The starting design is a 116-residue nanobody (VHH) modelled against a flavoprotein from Actinomycetes.

Target sequence: MSARAEIPPFTPRRLLLVVTGAIQAAHAPYWVTWLRGAYPDLEVRSVLTRSALRFTTEQAMSALTGHEAHLDEWPAGAPPRALHVDLAEWADAIIVHPASAHYVARAALGLADTPSLLVLHASSAPIAIAPSLPPGLEDNPVYRANLDLLARRPNVVVSATRQARSATTGRSDARGAAPLTTALRDVEELLRKLSEFSGKAAG

Starting nanobody: QVQLQESGGGLVQPGGSLRLSCAASGDISSINAMGWYRQSPGKQRELVATITSSGSTYHVYSVKGRFTISRENAKNAWYLQMNSLKPEDTGVYYCHARLRKFLSSWGQGTQVTVSS

Numbering runs sequentially along each chain and follows no antibody scheme. All structures and effects described here come from computation and not from experiment.

The nanobody lies across several target loops and the neighboring helices. In CDR1, S29 and N32 meet target R13, N32 also hydrogen-bonds to target D92, and A33 rests on target T11. CDR2 touches target D41 and P9. CDR3 spans the target surface from A88–D92 past A125 to the helix bearing L191 and L194, while framework residues lean on target R192, E196 and G199. Each variant is made from the best design so far, called the template.

Compared with the template, the binder carrying S54R in CDR2 shows a large loss of predicted affinity. S54 lies against target D41 and hydrogen-bonds to it through the backbone. Arginine might seem a natural partner for aspartate, but the variant cannot be placed reliably on the target. The long side chain may lack room here.

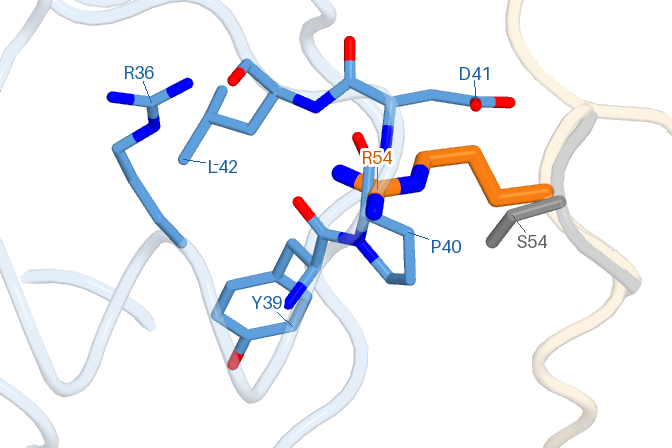
S54R laid onto the earlier pose near target Y39, P40 and D41, with the old side chain gray, the new one orange and target residues blue. Each close-up shows one of several predicted models, with close polar atoms joined by dashes; the description keeps to bonds found in a majority of the models.

For Y58G in CDR2 with R98M and K101Y in CDR3, the affinity prediction is a decline from the template. Originally Y58 rests on target P9, R98 on target L191, and K101 bonds to the backbone of target A88. The variant sits differently: G58 only grazes target L109–L111, M98 meets target W74, and Y101 lies along target L83–D86. The new contacts apparently fail to replace the old, though no single edit can be blamed.

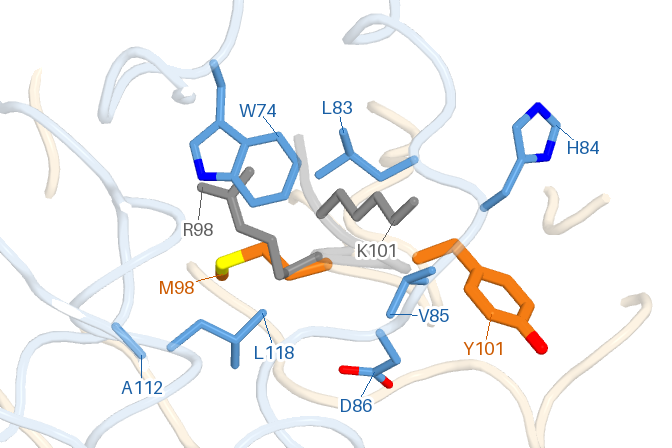
K101Y and R98M, with the old binder laid onto the new pose near target W74 and L83–D86.

With F102V in CDR3, predicted affinity rises. Phenylalanine touches a broad patch, including target S124–P126, N155 and L190, whereas valine keeps only the contacts with target L191 and L194. Next door, K101 gains hydrogen bonds to the backbone of target E89 and A91, and R98 reaches target T11, although framework R45 and L47 lose contacts. The smaller hydrophobic residue probably lets the loop settle more closely. This variant becomes the template.

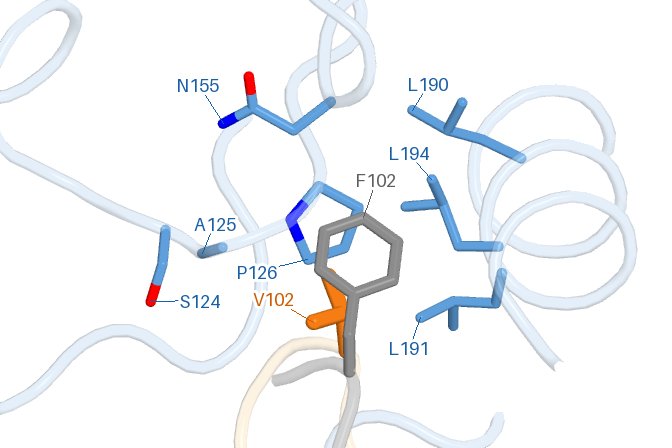
F102V beside target S124–P126, L191 and L194.

The S53W variant, set against the template, is predicted to be a roughly equivalent binder. In CDR2, the serine's hydrogen bond to target D41 gives way to tryptophan packing against target R13, and S54 loses its backbone bond to target D41. Meanwhile R98 gains a hydrogen bond to target T11 and a salt bridge with target E188. Gains and losses seem to cancel, and the template is unchanged.

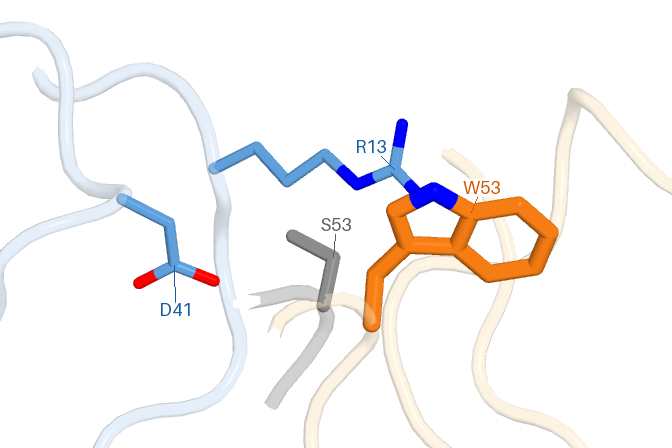
S53W with target R13 and D41.

Against the target, the R100Q variant performs worse than the template in the model. R100 in CDR3 forms a salt bridge with target D92 and hydrogen-bonds to the backbone of target E89 and W90, whereas glutamine hardly reaches D92. The edit removes a positive charge from beside target R14, but any relief from repulsion appears too small to pay for the lost bonds.

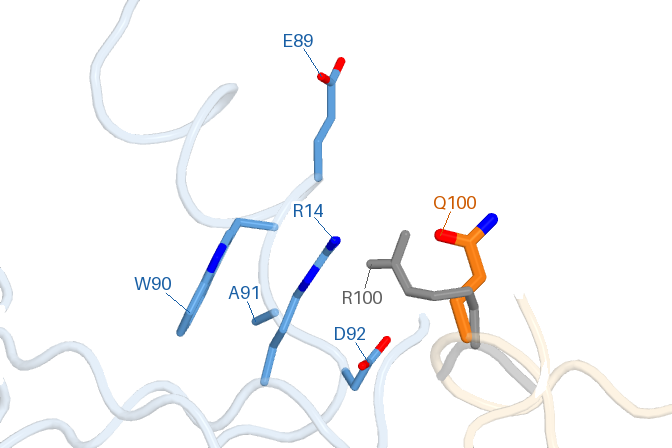
R100Q near target R14, E89, W90 and D92.

Relative to the template, the binder carrying K101F shows a large loss of computed affinity. The lysine bonds to the backbone of target A88, E89 and A91 at the end of a helix, where exposed carbonyls suit an ammonium group. Phenylalanine lies against target S124 and A125, but its ring cannot donate such bonds. N32 and S53 also lose their bonds to target D92 and D41, respectively, and new polar contacts from R98 do not compensate.

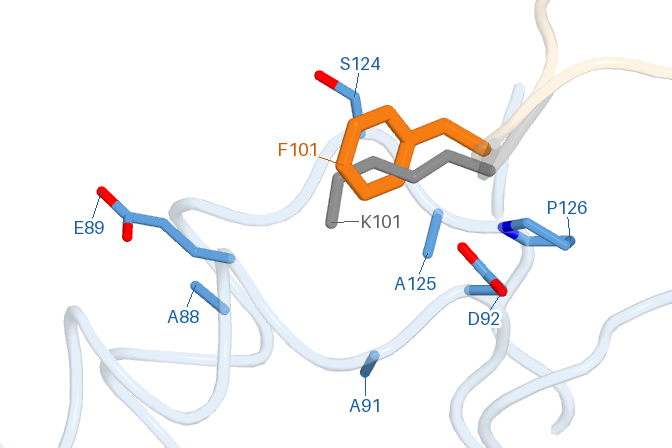
K101F among target A88, E89, A91, S124 and A125.

For Y58V in CDR2, the affinity prediction is an improvement over the template. Valine rests on target P9 as tyrosine did, but the pose shifts. Binder L47 now reaches target P9, T50 meets target T11, and T52 hydrogen-bonds to target D41, while S54 loses its packing there. The benefit plausibly comes from this reseating. The edit joins F102V in the template.

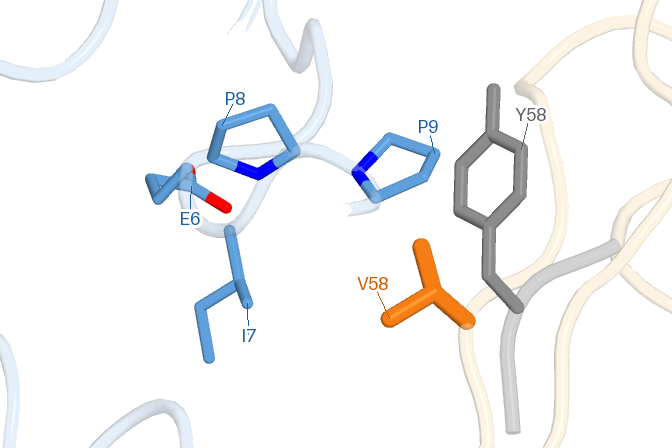
Y58V beside target E6–P9.

With R100F, predicted affinity falls sharply. The phenyl ring only brushes target E89 and D92, and the arginine's salt bridge and backbone hydrogen bonds are gone. Bulk seems no substitute for charge and donor groups at a site lined with oxygen atoms.

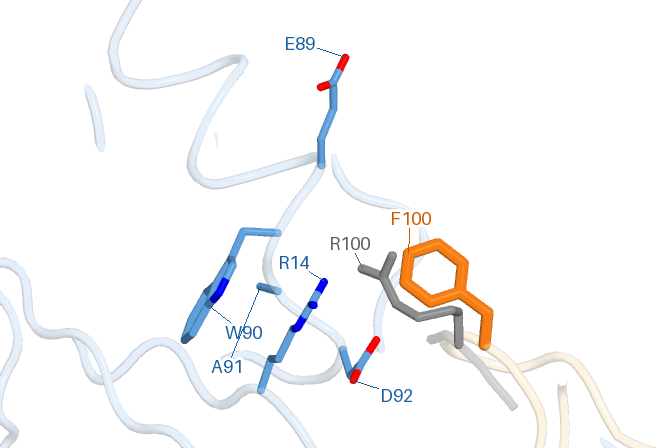
R100F near target E89, W90 and D92.

The variant combining N32R, S53P and R100S, one edit in each CDR, is predicted to be a far weaker binder than the template. Beforehand, N32 lies against target R13, S53 bonds to target R13 and D41, and R100 pairs with target D92. Afterward no dependable pose emerges. Loss of R100 is a likely contributor, given the single edits there, but the three effects cannot be separated.

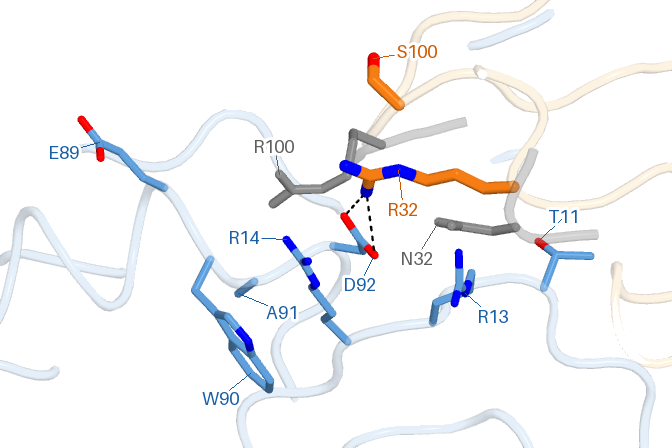
N32R and R100S with target R13, R14 and E89–D92.

In predicted binding, the S53E variant performs about on par with the template. Glutamate trades the serine's hydrogen bonds to target R13 and D41 for a salt bridge with R13. With both a basic and an acidic target residue nearby, a negative charge may bring little net benefit. Serine stays.

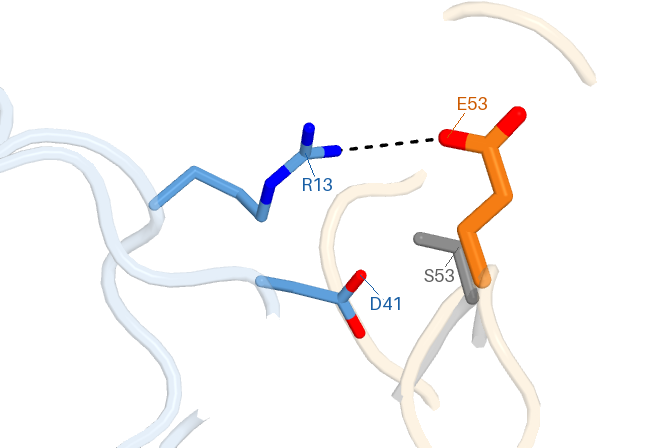
S53E with target R13 and D41.

Compared with the template, the binder carrying S53T shows essentially no change in expected affinity. Threonine keeps a hydroxyl, yet only skims target R13 and D41. The serine's hydrogen bonds therefore seem to contribute little, and the edit is not kept.

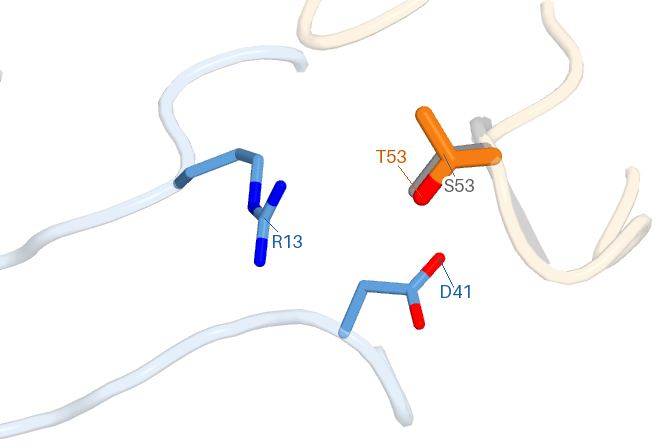
S53T beside target R13 and D41.

For S104N in CDR3, the affinity prediction is a steep decline from the template. Serine scarcely meets target S195, whereas asparagine presses against it, and binder R98 and W106 gain hydrogen bonds to that residue. Across the interface, however, L47, T50 and T52 lose the contacts with target P9, T11 and D41 that arrived with Y58V. A closer fit at the helix may tilt the binder away from these loops.

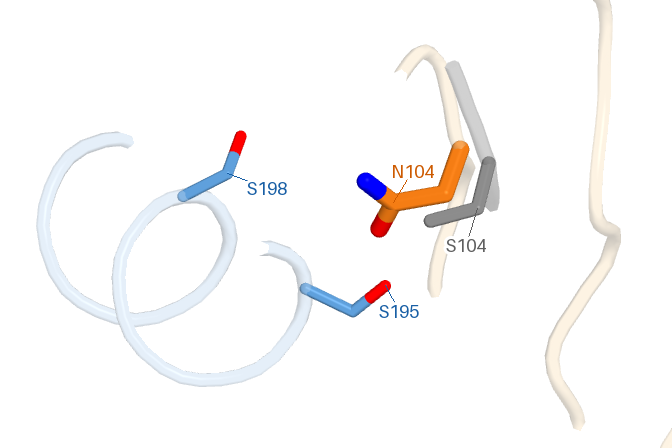
S104N near target S195 and S198.

With A33Y in CDR1, modelled affinity falls far below that of the template. The alanine methyl group sits directly on target T11, and the tyrosine variant has no trustworthy pose. Crowding by the much larger ring is the simplest explanation, although there are no new contacts to confirm it.

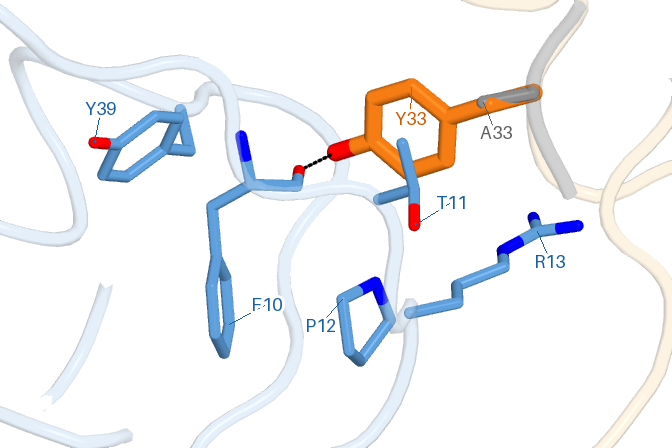
A33Y beside target F10–R13 and Y39.

The R100H variant, set against the template, is predicted to be a weaker binder. Histidine hydrogen-bonds to target D92 and the backbone of target E89, but lacks the salt bridge and the bond to target W90. Binder W106 also loses a bond to target S195. Like glutamine, histidine costs less than phenylalanine, suggesting that polarity helps but cannot match arginine's reach and charge.

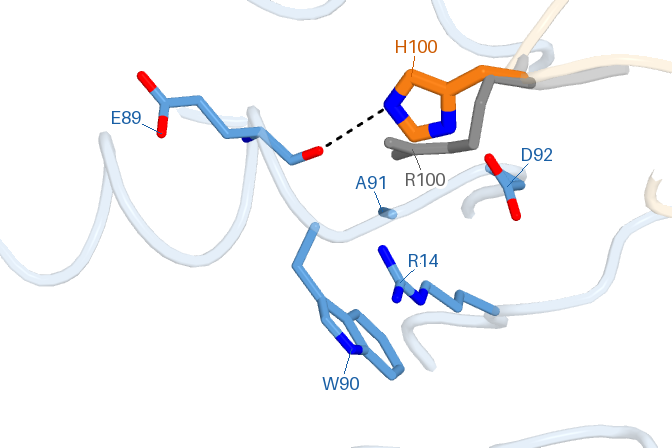
R100H near target E89, W90 and D92.

The variant with S54N, R100Y and K101L performs far worse than the template in predicted binding. The edits alter the CDR2 contact with target D41 and remove both basic side chains that grip target A88–D92. No reliable pose remains. This agrees with the sensitivity of binder positions 100 and 101, but says little about S54N alone.

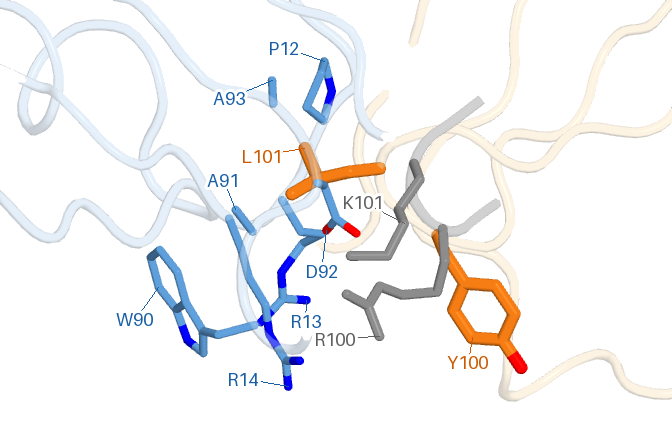
K101L and R100Y laid onto the earlier pose near target P12–R14 and W90–A93.

In comparison to the template, the binder carrying R98G shows a large loss of predicted affinity. This CDR3 arginine bridges two parts of the target, bonding to T11 in a loop and lying against both T11 and helical L191. Glycine makes no lasting contact, and binder W106 loses its bond to target S195. Added loop flexibility may compound the loss.

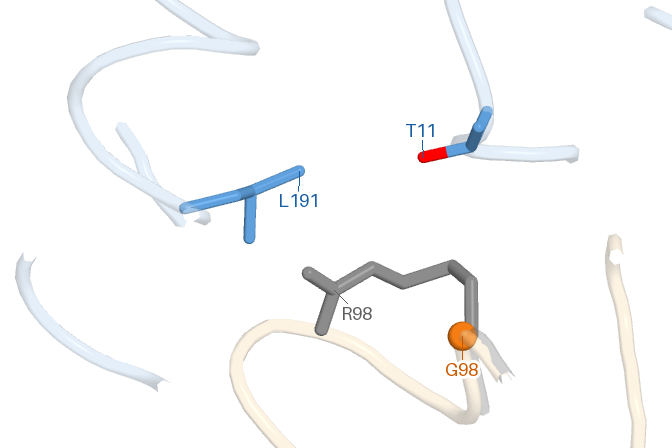
R98G with target T11 and L191.

For T52R, S53W and V58Y together in CDR2, the affinity prediction is an improvement over the template. Where T52 offered a hydrogen bond to target D41, R52 forms a salt bridge with it, lies against target Y39 and bonds to the backbone of target F10 and P12. W53 covers target R13, and the restored Y58 rests on target P9. Binder R98 and S104 gain bonds to target S195 as W106 loses one.

R52 is the likeliest source of the gain, since S53W was neutral earlier and valine had outperformed tyrosine at 58, but no variant isolates it. All three edits enter the template.

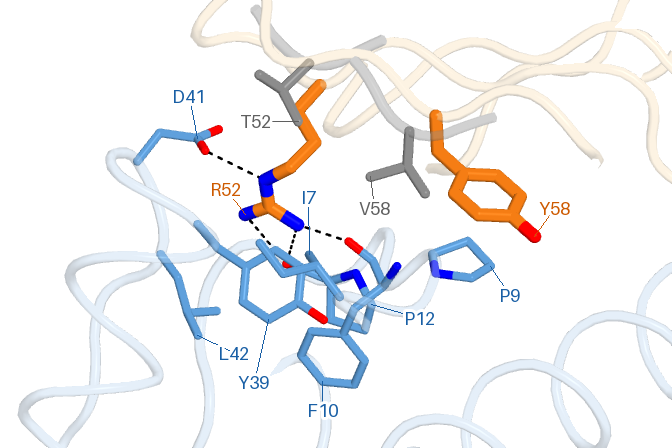
T52R and V58Y with target P9, F10, P12, Y39 and D41.

With K101Y, computed affinity falls. Tyrosine packs against target E89, A91, S124 and A125 and keeps a bond to the E89 backbone, but the lysine's bonds to target A88 and A91 disappear. Binder L47 also leaves target P9. As with phenylalanine, extra packing appears unable to replace an ammonium group among carbonyls, and lysine stays.

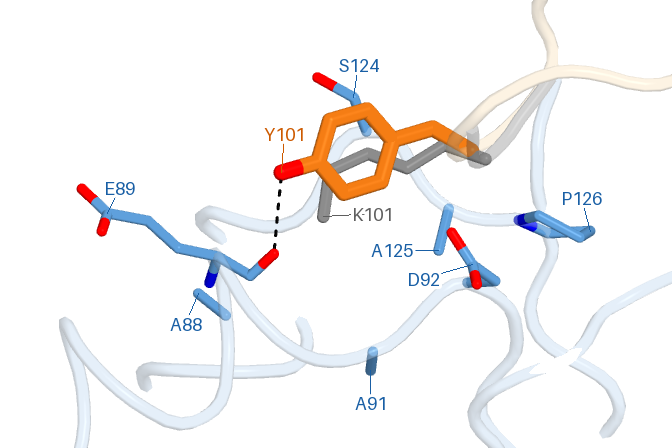
K101Y among target A88, E89, A91, S124 and A125.

The best design overall differs from the start by T52R, S53W and F102V. It is predicted to bind far better, and its interface is modelled with confidence.

Final nanobody: QVQLQESGGGLVQPGGSLRLSCAASGDISSINAMGWYRQSPGKQRELVATIRWSGSTYHVYSVKGRFTISRENAKNAWYLQMNSLKPEDTGVYYCHARLRKVLSSWGQGTQVTVSS

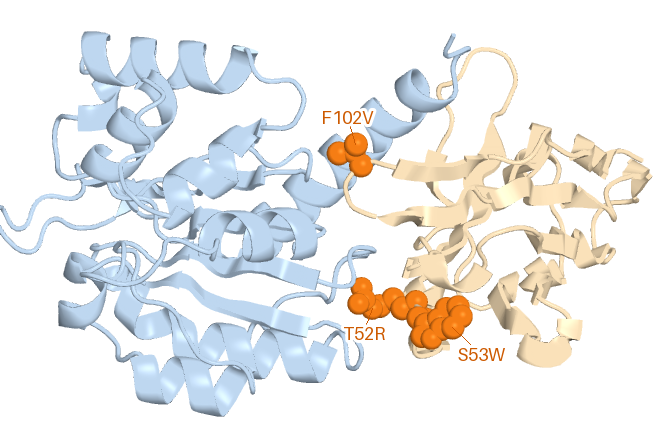
The final complex, with the target pale blue, the binder pale orange and the side chains from T52R, S53W and F102V as orange spheres.

The predictions favor a binder that brings long, basic side chains to this target's aspartates and exposed backbone carbonyls. In CDR3, R100 pairs with target D92, K101 caps the target backbone around A88–A91, and R98 bridges target T11 and L191. In CDR2, R52 appears to play a similar part at target D41. Beside these polar anchors, valine at 102 is preferred to phenylalanine against target L191 and L194. Binder position 58 covers target P9 with either valine or tyrosine, and position 53 tolerates small polar, acidic and aromatic residues.

The predictions favor keeping binder A33, S54 and S104 small. They argue against aromatic or neutral replacements at 100 and 101, against stripping the side chain from 98, and against gaining contacts at the target's S195 helix at the expense of those around its P9, T11 and D41.